# Editing a minibinder against an EVE domain

The target is an EVE domain from Pseudomonadota. Its binding site comprises β-strands, neighbouring loops and a little helix.

Target sequence: MTRYWIAVACYEHVRIGREGGFMQVCHGKATPLKRLREGDIVAYYSPTERLGEKSPCQSFTSIGRVAGGEPYQVHMFDEFYPYRRDVVWFDAQVARLDHCWPD

Starting binder, 88 residues: RILKKTIRLVKSGNGDWAPYELADDDDDDDDDVYLVDVGGPVRPSRPSVEQIWVFYDDDRTRKLRISMYDDPDDDDVVYVTIEIEELN

Computed backbone of the complex, before any changes:
Amino acid sequence: MTRYWIAVACYEHVRIGREGGFMQVCHGKATPLKRLREGDIVAYYSPTERLGEKSPCQSFTSIGRVAGGEPYQVHMFDEFYPYRRDVVWFDAQVARLDHCWPD
Amino acid sequence: RILKKTIRLVKSGNGDWAPYELADDDDDDDDDVYLVDVGGPVRPSRPSVEQIWVFYDDDRTRKLRISMYDDPDDDDVVYVTIEIEELN
């Protein structure tokens, strides 16, 4: 049964995950990633464009399907060893209102 | 319509967002995925954020509608509605 998940990250972090084909959870925890199953859908909401800046984005910035495999740990820097889960990020098109205007 | 669900996100004491009133079961631990490094409240503008995406899953075209809006009485609460339709 497919489930739908919302994750929150600044747009900069979303972009990194899109380039790498993965996602991370807050603080690099493994447990939330273990609840995901292959085929689940995850959507990112980005409140800001960059971490710690007053640079609002306030948009949903990516949507993808959780790939097969288990969460895996990586080394990013110093003592930070977050867990990741691979995701196939969709090439989604925004369908909004500006194609139908009155004349 | 395949799915319509509204979830409630509550900012935690450490600045993370977490849903507290998901559907029927809160699971044993955290049951949602959050990639968070946002200190302090994160609020959509008023009016709410609404986006419509069209994406392709195998041979199926799907439309996703996501809305996010504040709780008018609590700055630490946000609601997210997800609607998914199969367009064919």
């Amino acid at each position: 049964m497919t489930r739908y998940w919302i994750a929150v990250a600044c747009y900069e972090h979303v972009r990194i995950g899109r380039e790498g084909g993965f996602m991370q959870v807050c603080h690099g925890k493994a447990t939330p990633l273990k609840r995901l199953r292959e085929g689940d859908i995850v959507a990112y909401y980005s409140p800001t464009e960059r971490l710690g800046e007053k640079s609002p984005c306030q948009s949903f910035t990516s949507i993808g399907r959780v790939a097969g495999g288990e969460p895996y740990q990586v080394h990013m820097f110093d003592e930070f060893y977050p867990y990741r889960r691979d995701v196939v990020w969709f090439d989604a098109q925004v369908a909004r209102l500006d194609h139908c205007w009155p004349d | 319509r395949i799915l319509k669900k509204t979830i409630r996100l509550v900012k935690s004491g450490n600045g993370d967002w977490a849903p507290y009133e998901l559907a029927d079961d809160d699971d044993d631990d955290d049951d949602d995925v959050y990639l968070v490094d946002v200190g302090g409240p994160v609020r959509p503008s008023r009016p709410s954020v609404e986006q419509i995406w069209v994406f392709y899953d195998d041979d199926r075209t799907r439309k996703l509608r996501i809305s996010m809006y504040d709780d008018p009485d609590d700055d630490d609460v946000v609601y997210v509605t997800i609607e998914i339709e199969e367009l064919n």

All structures and binding outcomes here come from computational prediction, not measurement. Each step edits the best binder so far, called the parent sequence, and only predicted improvements are carried forward. The starting binder has no reliably modelled position on the target.

## Step 1: Tyr34→Phe, Gln51→Asn

Problem: Is weaker binding predicted with Tyr34→Phe and Gln51→Asn?

Solution: Yes, weaker binding is predicted. The binder's strand 2 loses a hydroxyl and its strand 3 amide shortens, but neither version docks reliably, so contacts offer no explanation.

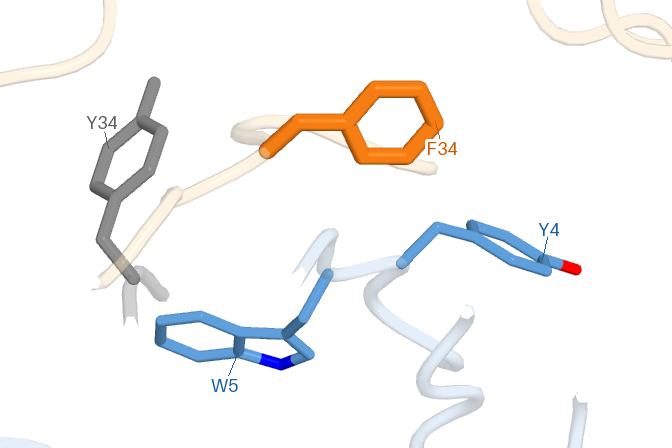
Tyr34→Phe near target Tyr4 and Trp5, with the old binder overlaid on the new pose (old side chain gray, new orange, target blue). Only one of the repeated predictions is pictured each time, with dashes for its possible hydrogen bonds; the discussion ignores those that don't recur across predictions.

## Step 2: Ile52→Thr, Ile84→Leu

Problem: Are Ile52→Thr and Ile84→Leu predicted to favour binding?

Solution: They are predicted to be neutral. Strand 3 gains polarity and strand 5 swaps hydrophobic isomers, while the binder's placement remains uncertain.

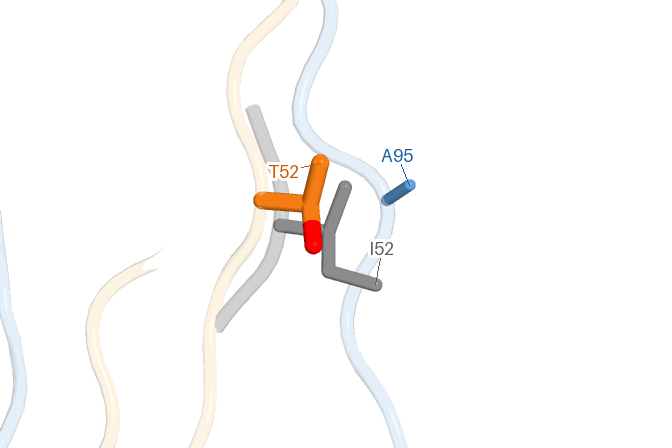
Ile52→Thr near target Ala95.

## Step 3: Asp30→His, Leu35→Ala, Pro44→Leu

Problem: Do Asp30→His, Leu35→Ala and Pro44→Leu tighten or loosen predicted binding?

Solution: Neither; it stays about the same. Contacts do appear: loop residue His30 grazes target Arg35, Ala35 on strand 2 brushes target Ile6, Ala7 and Val8, and loop residue Leu44 meets target Tyr45. These are perhaps too sparse to help.

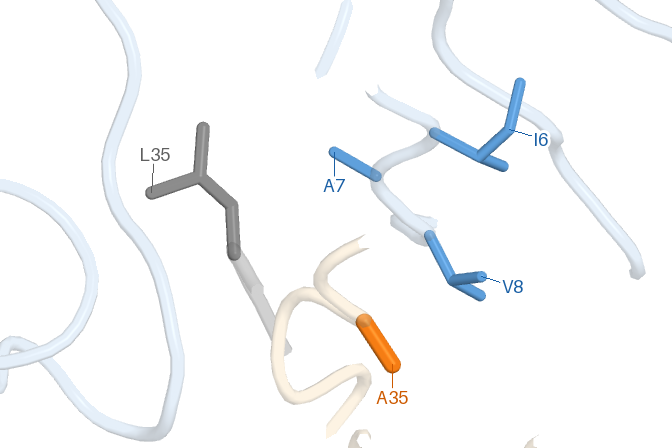
Leu35→Ala near target Ile6, Ala7 and Val8, with the old binder overlaid.

## Step 4: Val49→Asn, Trp53→Asn

Problem: True or false: Val49→Asn with Trp53→Asn weakens predicted binding.

Solution: True. Neither version settles on the target, though replacing two hydrophobic side chains with amides plausibly leaves strand 3 less surface to bury.

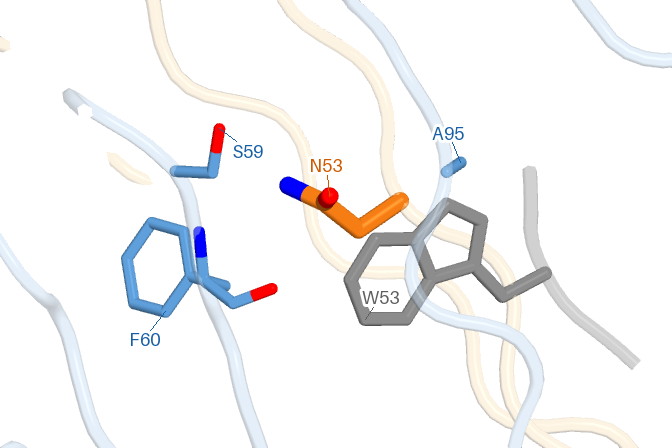
Trp53→Asn near target Ser59, Phe60 and Ala95, with the old binder overlaid.

## Step 5: Lys5→Tyr

Problem: Is predicted binding impaired by Lys5→Tyr?

Solution: Not at all; it is enhanced. The binder now adopts a definite pose, with Tyr5 on strand 1 against target Tyr4. A ring probably suits this aromatic neighbour better than a flexible, charged lysine does. This becomes the parent sequence.

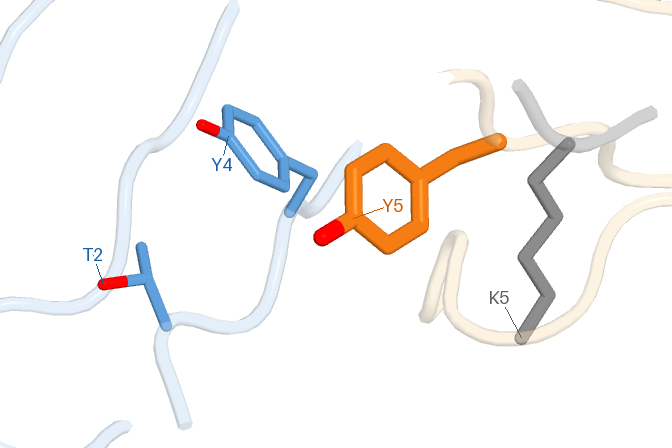
Lys5→Tyr near target Thr2 and Tyr4.

## Step 6: Asp29→Phe, Leu35→Tyr, Phe55→Leu

Problem: Is weaker binding expected with Asp29→Phe, Leu35→Tyr and Phe55→Leu?

Solution: Yes, weaker binding is expected, and docking becomes uncertain. In the parent sequence, loop residue Asp29 meets target Thr31 and Pro32, Leu35 meets target Arg3 and Trp5, and Phe55 on strand 3 meets target Phe90 and Ala92. Any of these fits could be disturbed.

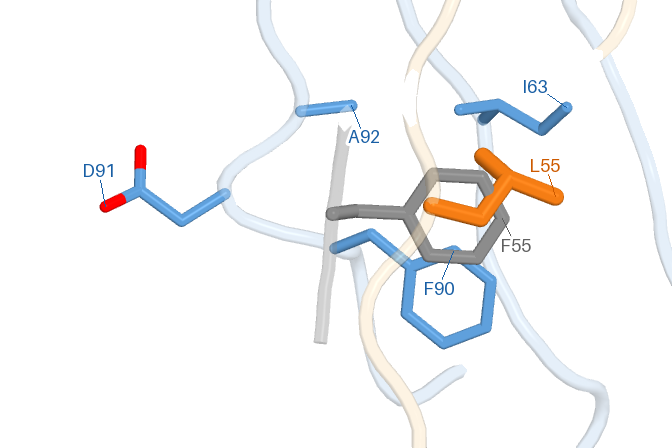
Phe55→Leu near target Ile63, Phe90 and Ala92.

## Step 7: Pro19→Tyr, Phe55→Trp, Val80→Ala

Problem: Are Pro19→Tyr, Phe55→Trp and Val80→Ala predicted to favour binding?

Solution: No, they are predicted to be strongly unfavourable, leaving no dependable pose. Loop residue Pro19 has no consistent target partner to lose. However, tryptophan may crowd target Phe90, and alanine may not reach target Ile6 as Val80 on strand 5 does.

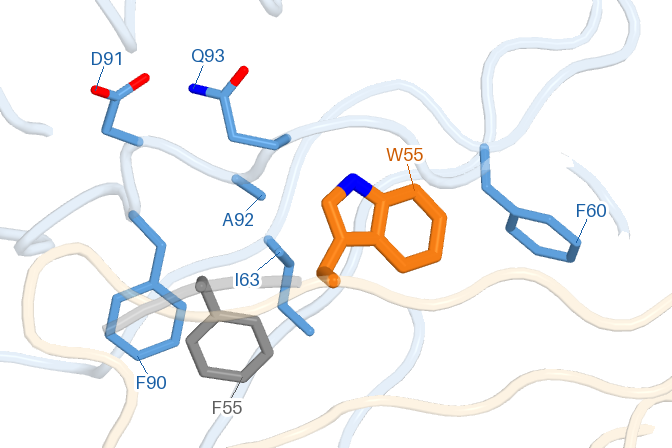
Phe55→Trp near target Ile63, Phe90 and Ala92, overlaid on the parent's pose.

## Step 8: Ile84→Phe, Glu85→Leu

Problem: Do Ile84→Phe and Glu85→Leu tighten or loosen predicted binding?

Solution: They loosen it. On strand 5, Ile84 rests against target Tyr4 and Glu85 against target Trp101, whereas the variant cannot be placed reliably. Adding hydrophobic bulk beside aromatic residues does not guarantee a fit.

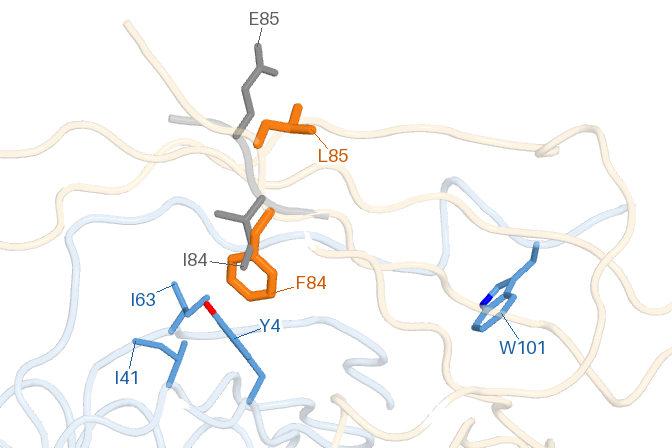
Ile84→Phe and Glu85→Leu near target Tyr4 and Trp101.

## Step 9: Asp30→Glu, Gln51→Trp, Leu64→Ile

Problem: True or false: Asp30→Glu, Gln51→Trp and Leu64→Ile together weaken predicted binding.

Solution: False; it is roughly equal. Trp51 extends the contact with target Phe60 to Ser59, Val94 and Arg96. Position 30 trades a faint touch on target Arg35 for one on Pro32, and position 64, on strand 4, still meets target Ile63. Losses elsewhere, including binder Tyr5 against target Tyr4, may offset the gains.

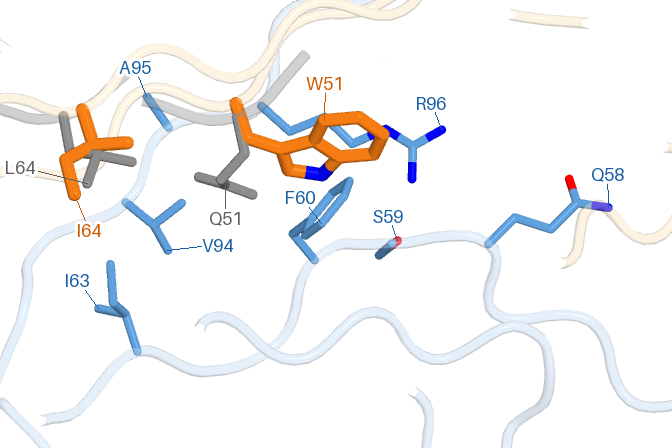
Gln51→Trp and Leu64→Ile near target Phe60, Ile63, Val94 and Arg96.

## Step 10: Phe55→Tyr

Problem: Is predicted binding impaired by Phe55→Tyr?

Solution: Yes, it is impaired. One added hydroxyl unsettles the pose in which Phe55 lies against target Phe90 and Ala92. Together with the less clear-cut leucine and tryptophan variants, this suggests a snug, nonpolar site suited to phenylalanine.

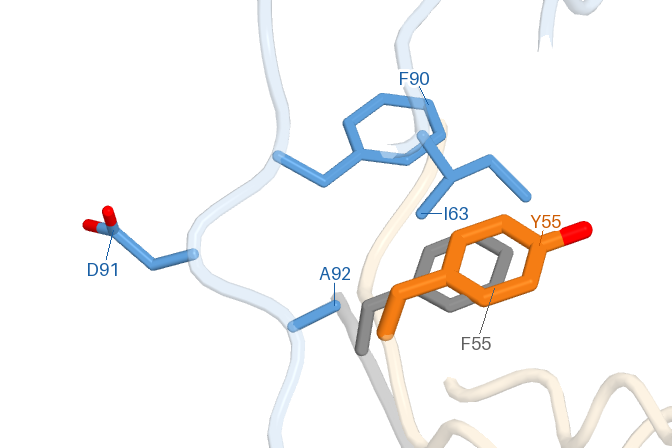
Phe55→Tyr near target Ile63, Phe90 and Ala92.

## Step 11: Val36→Leu, Trp53→Phe, Asp57→Glu

Problem: Is weaker binding predicted with Val36→Leu, Trp53→Phe and Asp57→Glu?

Solution: No, better binding is predicted. Loop residue Leu36 keeps valine's contacts with target Tyr4, Trp5 and Ile6. Phe53 retains target Phe60, Ile63, Ala92 and Val94 but releases Thr61 and Ser62, so the smaller ring may suit this hydrophobic patch. Glu57, on strand 3, preserves the salt bridge to target Arg65 and adds packing there. No edit earns sole credit, and all three enter the parent sequence.

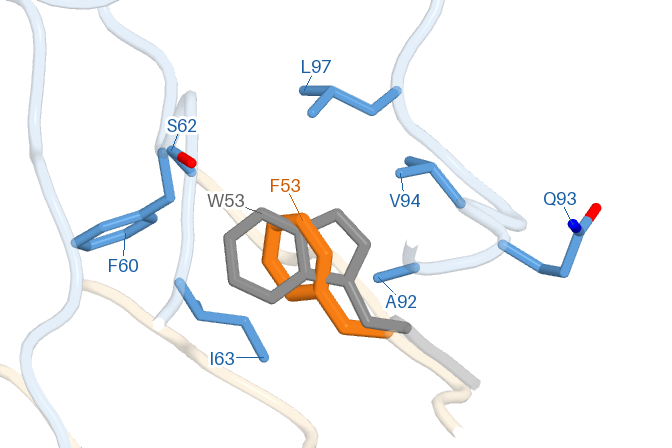
Trp53→Phe near target Phe60, Ile63, Ala92 and Val94.

## Step 12: Val33→Leu, Leu35→Lys, Gln51→Asn

Problem: Are Val33→Leu, Leu35→Lys and Gln51→Asn predicted to favour binding?

Solution: No, they are predicted to be unfavourable. As the pose shifts, Leu33 on strand 2 adds target Ala7 and Leu36 to its partners but loses a hydrogen bond to target Arg35. Asn51 keeps glutamine's hydrogen bond to the target's Phe60 backbone. Lys35 places a positive charge beside target Arg3, a plausible source of repulsion.

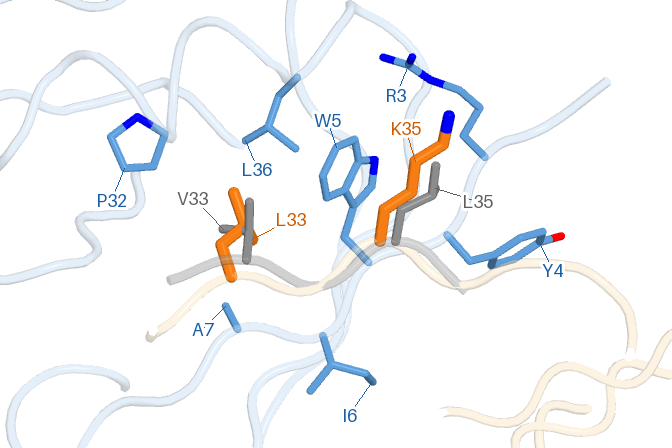
Val33→Leu and Leu35→Lys near target Arg3, Trp5, Ala7 and Pro32.

## Step 13: Val33→Leu, Gln51→Asn, Leu64→Val

Problem: Do Val33→Leu, Gln51→Asn and Leu64→Val tighten or loosen predicted binding?

Solution: They tighten it. The binder shifts, moving position 33 from target Trp5 and Pro32 to Tyr4 and Ile6. Asn51 still bonds to target Phe60, and Val64 nestles against target Ile63, where leucine only skimmed Tyr4 and Ile41. The contrast with step 12 points to keeping Leu35, gaining Val64, or both. These edits join the parent sequence.

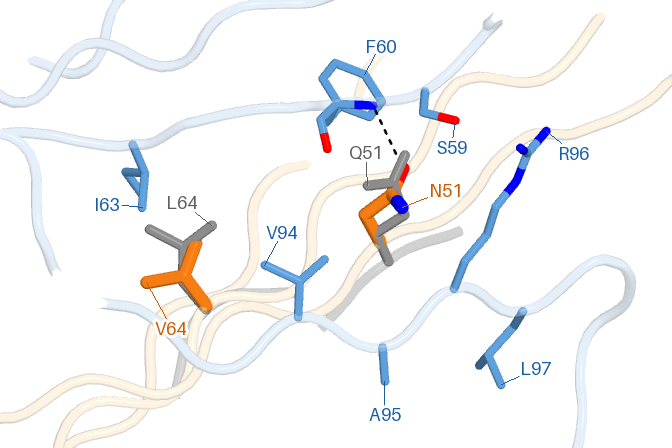
Gln51→Asn and Leu64→Val near target Ser59, Phe60 and Ile63.

## Step 14: Ile52→Lys, Glu57→Asn, Ile84→Thr

Problem: True or false: Ile52→Lys, Glu57→Asn and Ile84→Thr together weaken predicted binding.

Solution: True, and greatly, with no credible pose remaining. In the parent sequence, Ile52 pairs its backbone with target Ala95 and touches Leu97, while Ile84 meets target Tyr4. Polar replacements may spoil that packing, and neutral Asn57 cannot form a salt bridge with target Arg65.

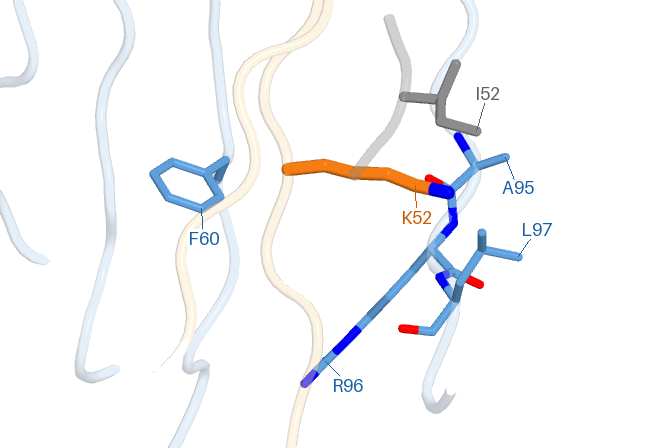
Ile52→Lys near target Ala95 and Leu97, overlaid on the parent's pose.

## Step 15: Leu36→Phe, Val54→Phe, Val64→Phe

Problem: Is predicted binding impaired by Leu36→Phe, Val54→Phe and Val64→Phe?

Solution: Yes, severely. The pose shifts, and position 36 leaves a pocket including target Met23, Val25 and Pro32 to lie along Tyr4, Trp5 and Ile6. On strand 3, Phe54 loses valine's backbone hydrogen bond to target Gln93. Phe64 adds contact with target Phe90, but three new rings may be too bulky for close strand pairing.

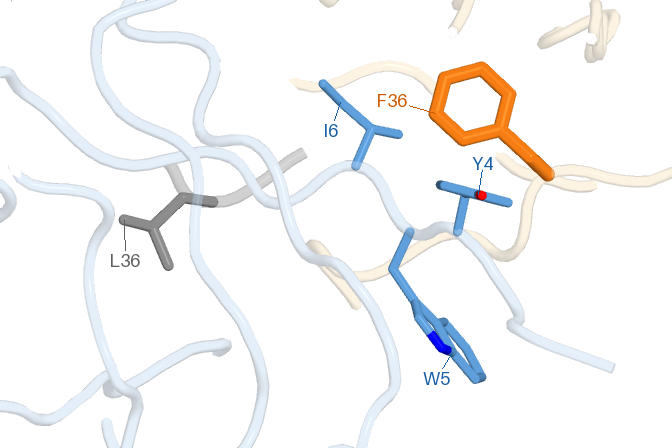
Leu36→Phe near target Tyr4, Trp5 and Ile6, with the old binder overlaid.

## Step 16: Trp17→Tyr, Glu57→Asp

Problem: Is weaker binding expected with Trp17→Tyr and Glu57→Asp?

Solution: No, better binding is expected. Loop residue Tyr17 reaches target Thr48 and Lys54, whereas tryptophan has no lasting partner. Asp57 retains the salt bridge to target Arg65, suggesting that either acid serves. The pose also shifts, pairing binder Asp32 with the target's Val8 backbone instead of Tyr4. Both edits enter the parent sequence.

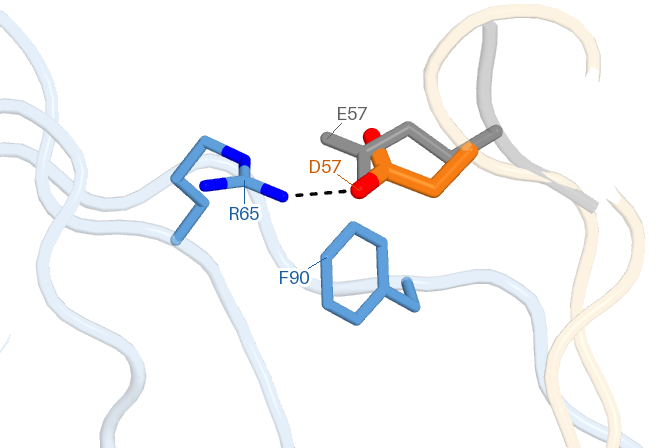
Glu57→Asp near target Arg65 and Phe90.

## Step 17: Phe53→Tyr

Problem: Is Phe53→Tyr predicted to favour binding?

Solution: No, it is predicted to be unfavourable. Tyr53 gains a hydrogen bond to the target's Phe60 backbone but loses contact with target Thr61 and Ser62. Burying a hydroxyl in this largely nonpolar patch may cost more than the bond repays.

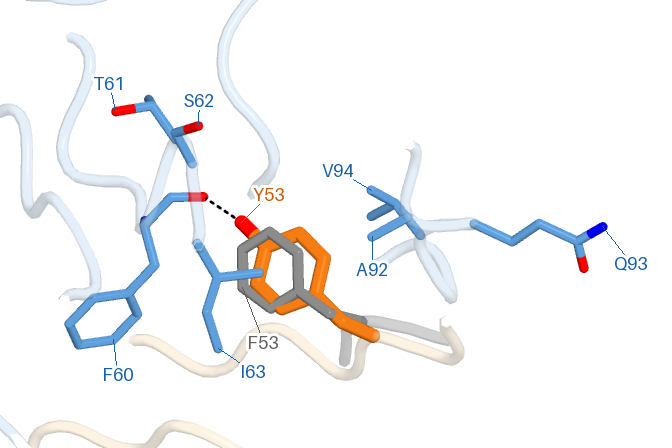
Phe53→Tyr near target Phe60, Thr61, Ser62 and Ile63.

## Step 18: Leu35→Met, Ile52→His

Problem: Do Leu35→Met and Ile52→His tighten or loosen predicted binding?

Solution: They loosen it greatly, and the binder's placement becomes unreliable. Flexible methionine may fit target Arg3 and Trp5 less well than leucine, and histidine may disturb the backbone pairing of Ile52 with target Ala95. Their effects cannot be separated.

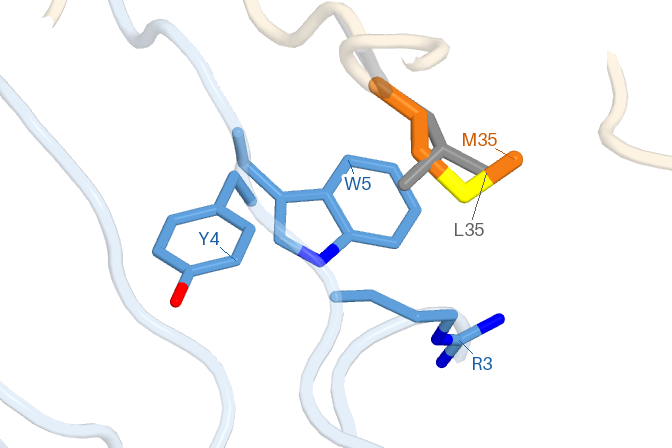
Leu35→Met near target Arg3, Tyr4 and Trp5.

## The resulting binder

The best design comes from step 16. It has a confidently modelled interface and is predicted to bind far better than the start, carrying Lys5→Tyr, Trp17→Tyr, Val33→Leu, Val36→Leu, Gln51→Asn, Trp53→Phe and Leu64→Val.

Final sequence: RILKYTIRLVKSGNGDYAPYELADDDDDDDDDLYLLDVGGPVRPSRPSVENIFVFYDDDRTRKVRISMYDDPDDDDVVYVTIEIEELN

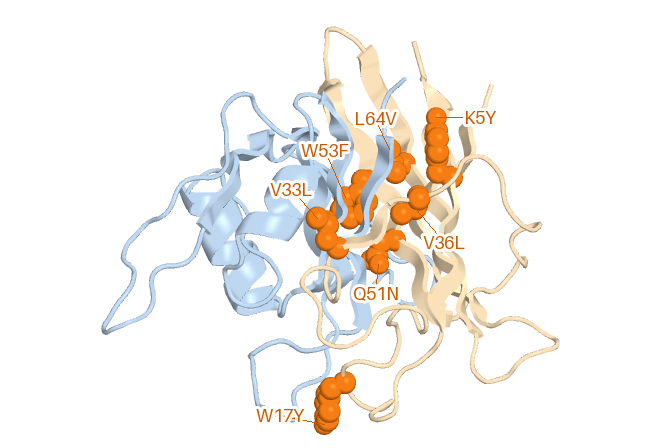
The final complex, with the target pale blue, the binder pale orange and changed side chains as orange spheres.

## What this target wants

The predictions favour backbone pairing along two target strands: binder residues 32, 34 and 36 with target Val8, Ile6 and Tyr4, and binder residues 52 and 54 with target Ala95 and Gln93.

Around these, they favour binder leucines at 33, 35 and 36 near target Trp5, phenylalanines at 53 and 55 over target Ile63 and Ala92, and compact hydrophobic residues at 52, 64, 80 and 84. At the edges, the best design uses Tyr5 against target Tyr4, Tyr17 against target Thr48 and Lys54, Asn51 bonded to target Phe60, and an acid at 57 facing target Arg65.

Single edits argue most clearly for tyrosine at binder position 5 and against it at 53 or 55. Combined edits suggest, less certainly, avoiding positive charge near target Arg3, lysine or histidine at binder position 52, and several bulky rings added at once around the paired strands.